Antibody substitutions against a Rotaria DRBM domain-containing protein

The binder covers a stretch of strands and adjoining loops on the target, a DRBM domain-containing protein from Rotaria. This surface mixes charged side chains with aromatic and aliphatic ones. All structures and binding outcomes here are predictions from modeling, not measurements.

Target sequence: MQQASPIKVINDLARRNKIFVEYRLEKESGPAHAKIYTVRLYVGDKDYVGTERSIKLAQRAAAQLALDDHRNLLITNNYDQDISQTNGKIYS

Starting antibody Fv: VH: QVQLLQGGAGLLKPSETLSLTCAVYGGSVSDFYWSWIRQPPGKGLEWIGEIFSKGYAFYNPSLESRISISVDTSKNQVFLRVRFVTAADTAVYFCSGVGRGELSPYDREIWGQGTMVTVSS VL: DIVMTQSPLSLPVTPGEPASISCRSSQSLLHPSGVNSIVWYLQKPGQAPHLLIYLGSSRASGVPGRFSGSGSGTDFTLKISRVEVEDVGVYYCMQTFQRLKTFGQGTKLEIK

This is the structural model for those sequences.
């Protein structure tokens, strides 16, 4: 049985609990053949930062940190009961 | 190359609503993550809030009940509204954008020149 | 909230001399990945702030090499190896570790 990627697991968890998720590239560094990427993952009111040799690997590393910290995501869910409309409002 | 032109009312009475705009020229409002920052005269900087893709916004909790930030892609503008202003809201207000995409987004950080807002007594 | 404390608040310098500005956070800004979520800004007189350093030590594009950022955890330093007249203004650190961003009080760098 194949395990789901941390990216998929975090996205599914956030969707089920109505938590905001976004990945942001923050840095690209190093020579052309050995680039290093820093990605910030926003999950609710928490941030996780991954640094890896590709954007996808950095996203996966950040998502794994969020999974390792899943108890804080549950705390974010409790906060979500208060003011999901106050933070993360959708404007058109 | 990308330029920001800030607009909106500069003199308000207490309890009025502050409405500010940040118009984007030479680029698309969708190419940036947007923040608002303010600075009372002679004082330091205070972060007001940010808006992410799909219209998600996060606000400074101390101001959260009175603030809204929005983006209008058809007008290519970012907006800030602050309701029920008091003298404590007197400040220069800045909009700031950080570039999106595979290039380092901080190499594409841009700021407006600021809008002075005075709330009278 | 993470409190950012700068010192000194006023820094008179002679052109050509080095300058050093300290910023201390009330909690660690270090991520498990090894990066620190802190940025440095300069606000020149009459202007908006502009970015100098991000992620603790990364110099923004177009920023002169005389500027450097260092430190980790709770203690951070911005250094100017040789101050020039154009460097006058107020320097701010800002933490980006939490969603709620907070600035230091600012350090006014002046030519004496």

Binder residues carry H: for the heavy chain or L: for the light chain, and target residues have no prefix. Numbering runs sequentially along each chain. Each step modifies the running best, initially the starting design, and is compared with it.

Step 1. Problem: H:A57E changes a CDR-H2 alanine with no steady target contact, and L:L55Q replaces a CDR-L2 leucine resting on K27 and T38. Is the variant a predicted upgrade or downgrade? Solution: A large downgrade, with no reliable docked structure. Glutamine may suit the hydrocarbon stem of K27 less well than leucine, but the added glutamate could also be responsible.

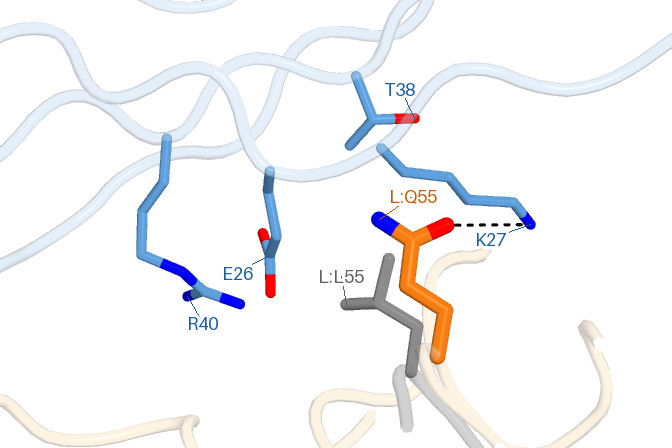
L:L55Q near E26, K27, T38 and R40, with the old side chain gray, the new one orange and target residues blue. The close-ups each come from a single predicted structure, whose polar contacts are dashed; the discussion ignores those that don't recur across predictions.

Step 2. Problem: H:F52L and H:Y56Q remove two CDR-H2 rings, the first lying against F20, E22 and Y42, the second against F20. What does this do to predicted affinity? Solution: It lowers it sharply, and the model cannot place the binder with confidence. Losing both rings probably leaves F20 poorly covered.

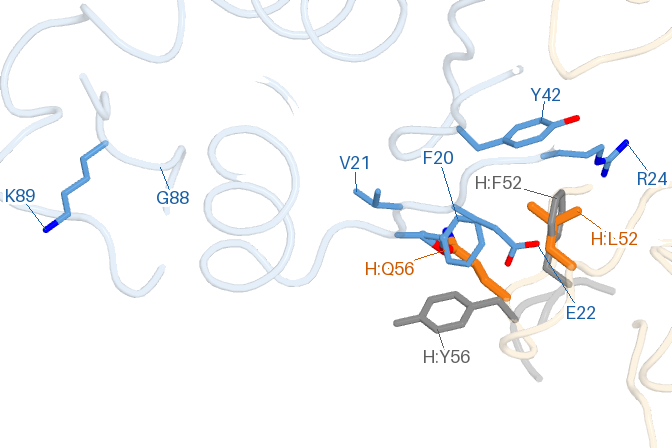
H:F52L and H:Y56Q beside F20, E22 and Y42.

Step 3. Problem: H:Y56W alone enlarges the ring that touches F20. Is this a predicted improvement over the running best? Solution: No, it is a setback, and the binding arrangement becomes uncertain. Aromatic character is apparently not enough here, and the indole may be too bulky.

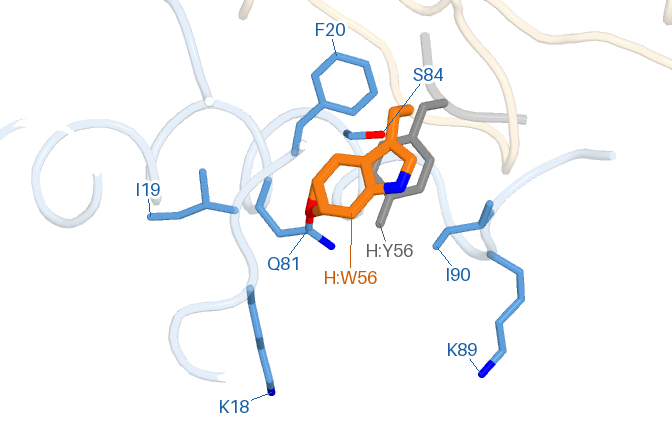
H:Y56W with K18, I19 and F20.

Step 4. Problem: H:S104P replaces a CDR-H3 serine that grazes E26 and K27. Is that bad news for predicted binding? Solution: It is neither good nor bad. Proline only brushes L25, while L:L55 gains contact with E26. The loop seems to tolerate the stiffer residue, but the starting design stays.

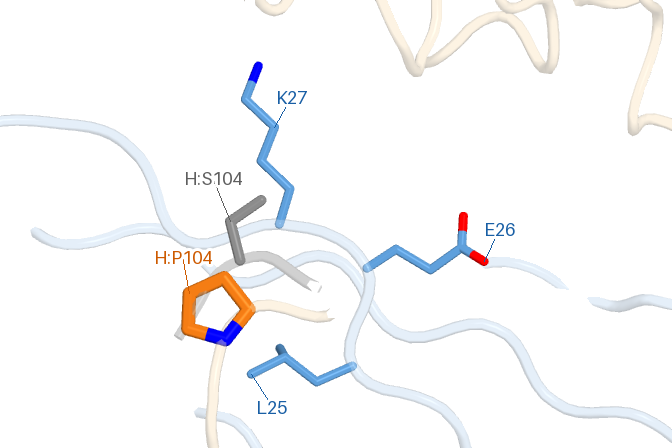
H:S104P alongside L25, E26 and K27.

Step 5. Problem: H:E102G removes a CDR-H3 glutamate that has only marginal contact with L25. Does the model see an upgrade or a downgrade? Solution: A severe downgrade, without a dependable complex. So faint a contact does not explain the loss. Glycine may make the loop too flexible.

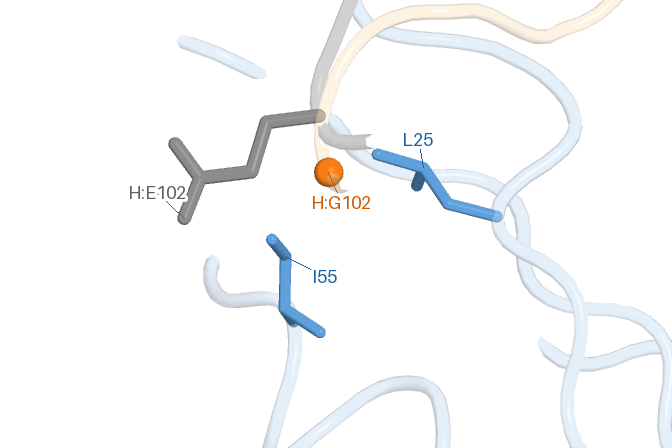
H:E102G near L25 and I55.

Step 6. Problem: H:F52L shrinks the side chain against F20, E22 and Y42, while H:Y106H replaces a CDR-H3 tyrosine that hydrogen-bonds to R24 and leans on E26. What happens to computed affinity? Solution: It falls steeply, and no trustworthy pose emerges. Leucine offers less flat surface and histidine has a shorter reach, so either could be the cause.

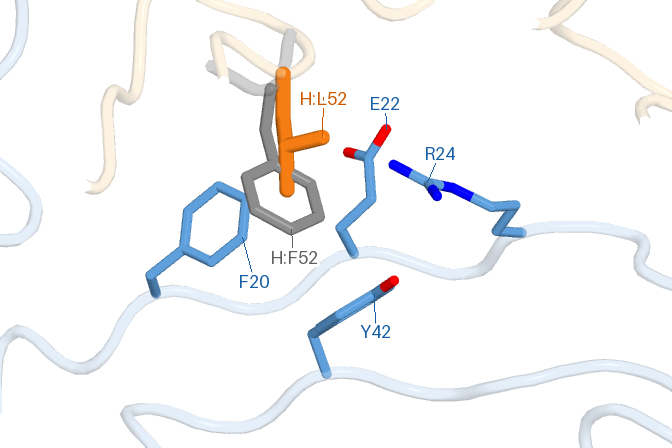
H:F52L among F20, E22, R24 and Y42.

Step 7. Problem: H:A57T alters the alanine lacking steady target contact, and H:Y106S truncates the tyrosine touching R24 and E26. Is binding expected to improve? Solution: No, it is far worse, with the docking unresolved. Serine probably cannot reach where the tyrosine hydroxyl does, though neither H:Y106 substitution is tested alone.

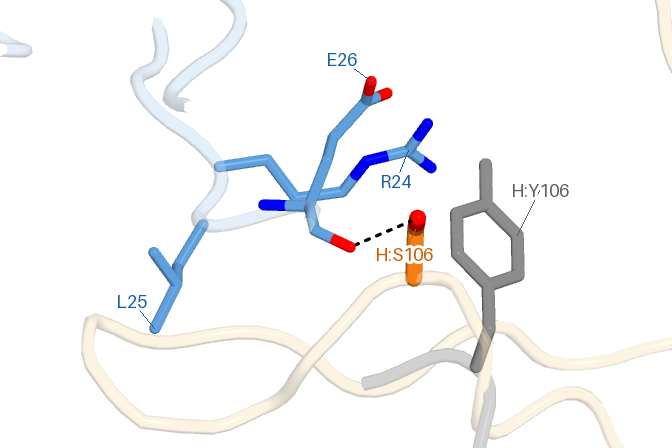
H:Y106S next to R24, L25 and E26.

Step 8. Problem: H:K54S replaces a CDR-H2 lysine with no lasting target contact, and L:S37D replaces a CDR-L1 serine hydrogen-bonded to R40. Is this bad news for modeled binding? Solution: No, it is good news, and both substitutions enter the running best. L:D37 forms a salt bridge with R40, H:S54 skims F20 and I90, and H:Y56 gains a hydrogen bond to the G44 backbone. Hydrogen bonds from H:S53 to E22 and L:T96 to R40 disappear, as does the L:L55 contact with T38. The new charge pair plausibly outweighs these losses, although removing the lysine may also help.

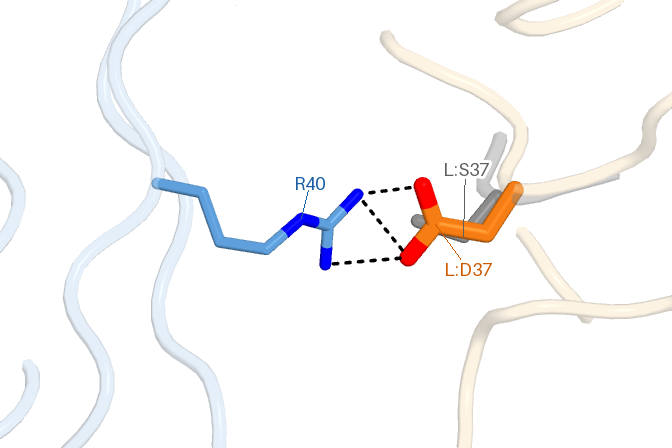
L:S37D facing R40.

Step 9. Problem: H:F52V replaces the ring against F20, E22 and Y42. H:Y56L replaces one that now touches F20, G88 and I90 and bonds to the G44 backbone. Is the pair a predicted upgrade or downgrade? Solution: A downgrade. Both new residues keep only F20. H:F58 joins them there and L:H31 bonds to R40, but L:R99 loses its D47 salt bridge and sits near the like-charged R24. The smaller side chains seem to let the interface shift unfavorably.

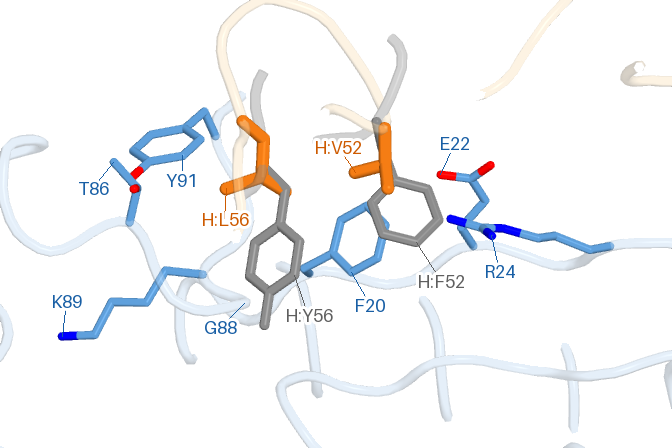
H:F52V and H:Y56L around F20, E22 and G88.

Step 10. Problem: H:A57T changes an alanine now touching Y91, and H:S104P changes a serine now without steady contact. What do they do to expected affinity? Solution: They raise it, and both are carried forward. H:P104 settles against K27 and E28, H:T57 holds no steady contact, and H:F52 lets go of E22. Proline's new packing may help, but it was neutral alone in step 4, so the gain may depend on threonine or the step 8 substitutions.

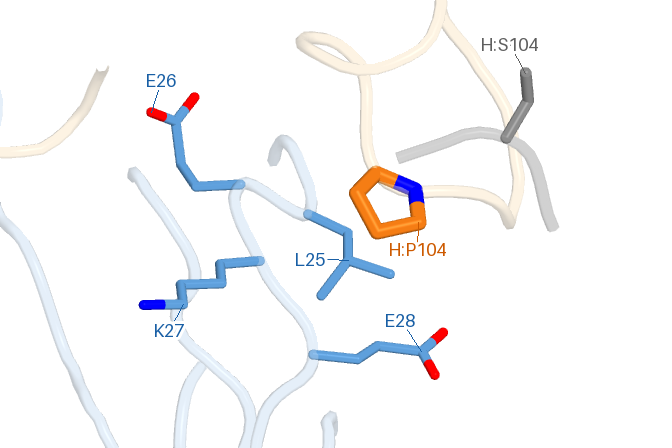
H:S104P with L25, E26, K27 and E28, the old binder overlaid on the new pose.

Step 11. Problem: H:S54Q lengthens a serine lightly touching F20 and E22, and L:V35W enlarges a CDR-L1 valine resting on V49. Is this a computed improvement? Solution: No, it is a large decline, and the binder has no convincing placement. Tryptophan may crowd the contact with V49, though glutamine could contribute too.

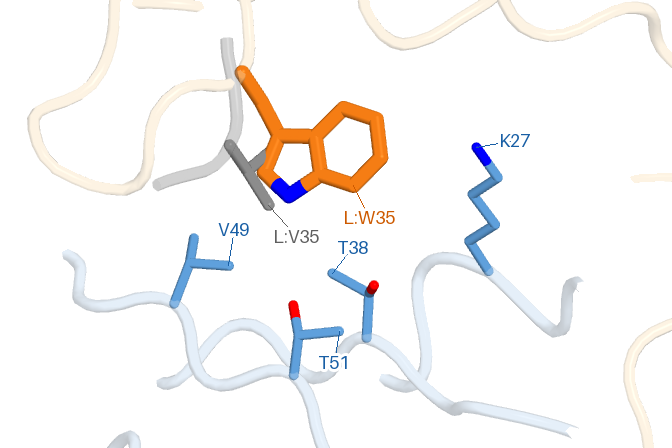
L:V35W near K27, T38, V49 and T51.

Step 12. Problem: H:F52M replaces the ring on F20 and Y42, and H:L103H replaces a CDR-H3 leucine just brushing L25. Does the prediction bring bad news? Solution: Yes, binding is expected to weaken. Methionine reaches F20, E22 and Y42, histidine still skims L25, and H:S53 regains its bond to E22. However, the salt bridges from H:R100 to E22 and L:R99 to D47 break, and L:D37 lies near the like-charged D47. Poorer charge pairing may be the cost, whichever substitution causes it.

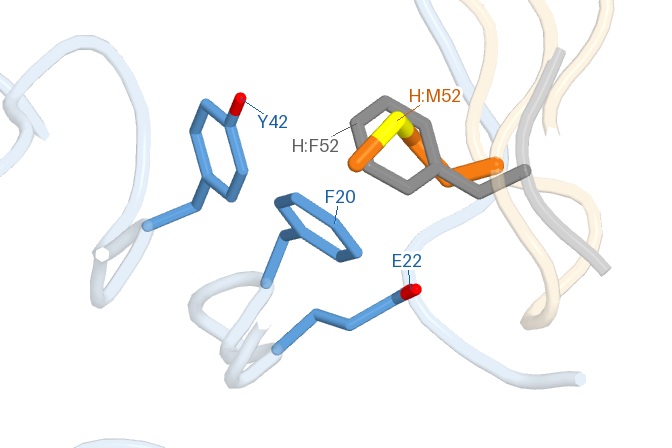
H:F52M with F20, E22 and Y42, the old binder overlaid on the new pose.

Step 13. Problem: H:Y56V removes a tyrosine that touches F20 and hydrogen-bonds to D45 and the G44 backbone. L:I38L changes a CDR-L1 residue with no steady target contact. Is this a modeled upgrade or downgrade? Solution: Neither; it is a sideways move and is not kept. Valine retains only F20, L:L38 makes no steady contact, and the H:R100 salt bridge to E22 goes. H:F58 gains contact with F20 and G44, perhaps compensating for the missing ring.

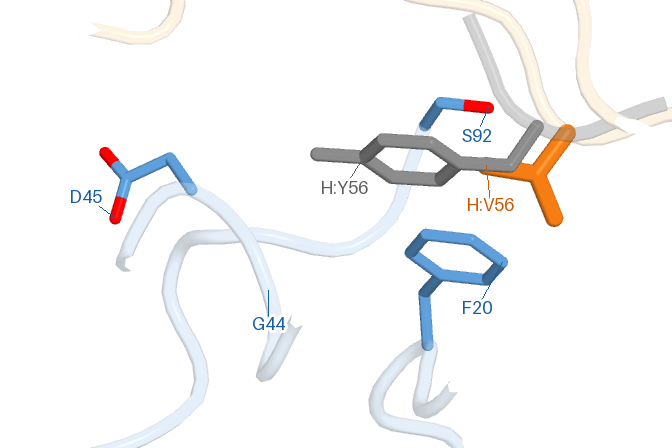
H:Y56V beside F20, G44 and D45.

Step 14. Problem: H:P105V replaces a CDR-H3 proline lying along R24, L25 and E26. How does predicted affinity respond? Solution: It rises, and the variant becomes the running best. Valine stays against R24 and forms a backbone-to-backbone hydrogen bond with L25, while H:P104 trades E28 for L25. Unlike proline, valine has a backbone NH and favors an extended shape, which probably helps it pair with the target strand.

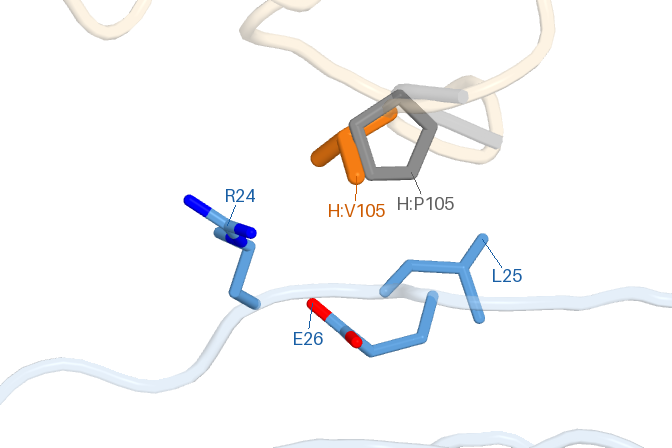
H:P105V along R24, L25 and E26.

Step 15. Problem: L:S33E replaces a CDR-L1 serine bonded to the V49 backbone, and L:L55K replaces the leucine on E26 and K27. Is an improvement predicted? Solution: No, the variant fares much worse and yields no credible pose. Glutamate cannot donate the hydrogen bond that a serine hydroxyl can, and lysine puts positive charge beside K27. Either could be responsible.

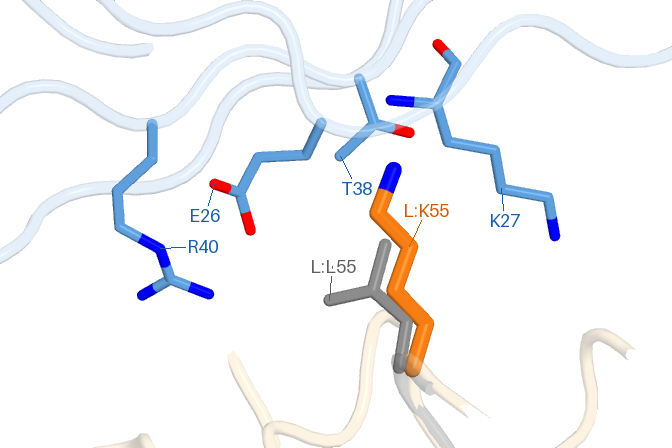
L:L55K near E26, K27, T38 and R40, the variant overlaid on the earlier design's pose.

Step 16. Problem: H:Y56V replaces the tyrosine touching F20 and bonded to D45, and H:L103P replaces the leucine grazing L25. Is this bad news for computed binding? Solution: Yes, and the running best stands. Valine keeps only F20, proline makes no steady contact, and H:F58 moves from D45 to F20. New E26 contacts from H:V105 and H:Y106 do not make up the difference. Since H:Y56V was tolerated in step 13, a second consecutive proline straining CDR-H3 is a plausible but unproven cause.

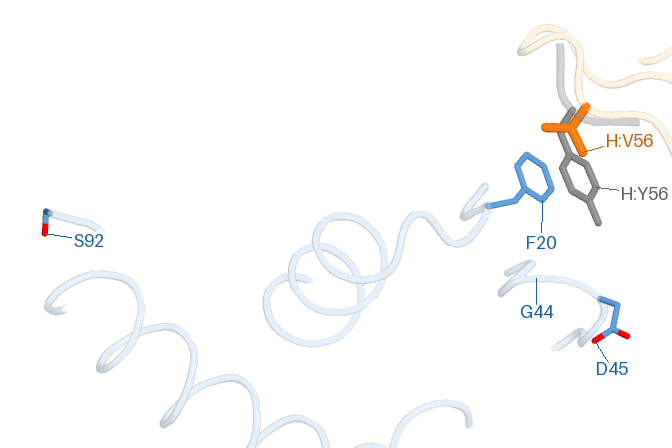
H:Y56V with F20, G44, D45 and S92.

The best design overall comes from step 14 and carries H:K54S, H:A57T, H:S104P, H:P105V and L:S37D. It has a confidently modeled interface and is predicted to bind far better than the start.

Final sequence: VH: QVQLLQGGAGLLKPSETLSLTCAVYGGSVSDFYWSWIRQPPGKGLEWIGEIFSSGYTFYNPSLESRISISVDTSKNQVFLRVRFVTAADTAVYFCSGVGRGELPVYDREIWGQGTMVTVSS VL: DIVMTQSPLSLPVTPGEPASISCRSSQSLLHPSGVNDIVWYLQKPGQAPHLLIYLGSSRASGVPGRFSGSGSGTDFTLKISRVEVEDVGVYYCMQTFQRLKTFGQGTKLEIK

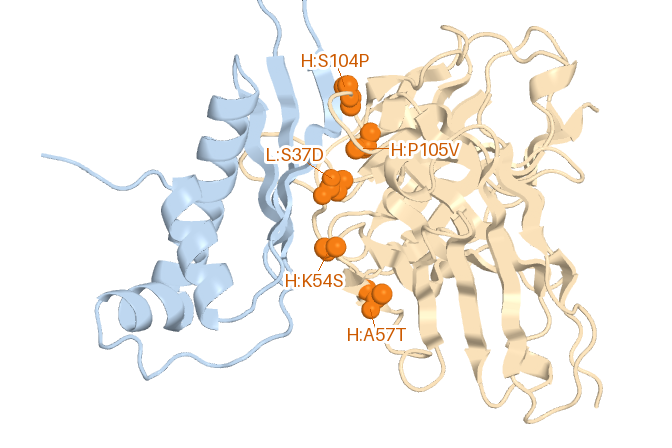
The final complex, with the target pale blue, the binder pale orange and side chains that differ from the start as orange spheres.

The predictions favor backbone pairing with L25, supplied by valine at H:105 next to proline at H:104. This is the only gain traced to a single substitution. They also favor complementary charges, with L:D37 opposite R40 and L:R99 opposite D47. Aromatic residues cover the neighboring surface: H:F52 on F20 and Y42, H:Y56 on F20 with a hydrogen bond to D45, and H:Y33 on E22 and R24. On the light chain, L:Y54, L:L55 and L:S58 surround K27, while L:H31, L:S33 and L:V35 meet V49.

The predictions argue directly against glycine at H:102 and tryptophan at H:56, although valine there can be tolerated. Evidence from paired substitutions, which is less certain, discourages replacing H:F52, H:L103 or H:Y106, putting polar or charged residues at L:55, and adding bulk or negative charge beside V49.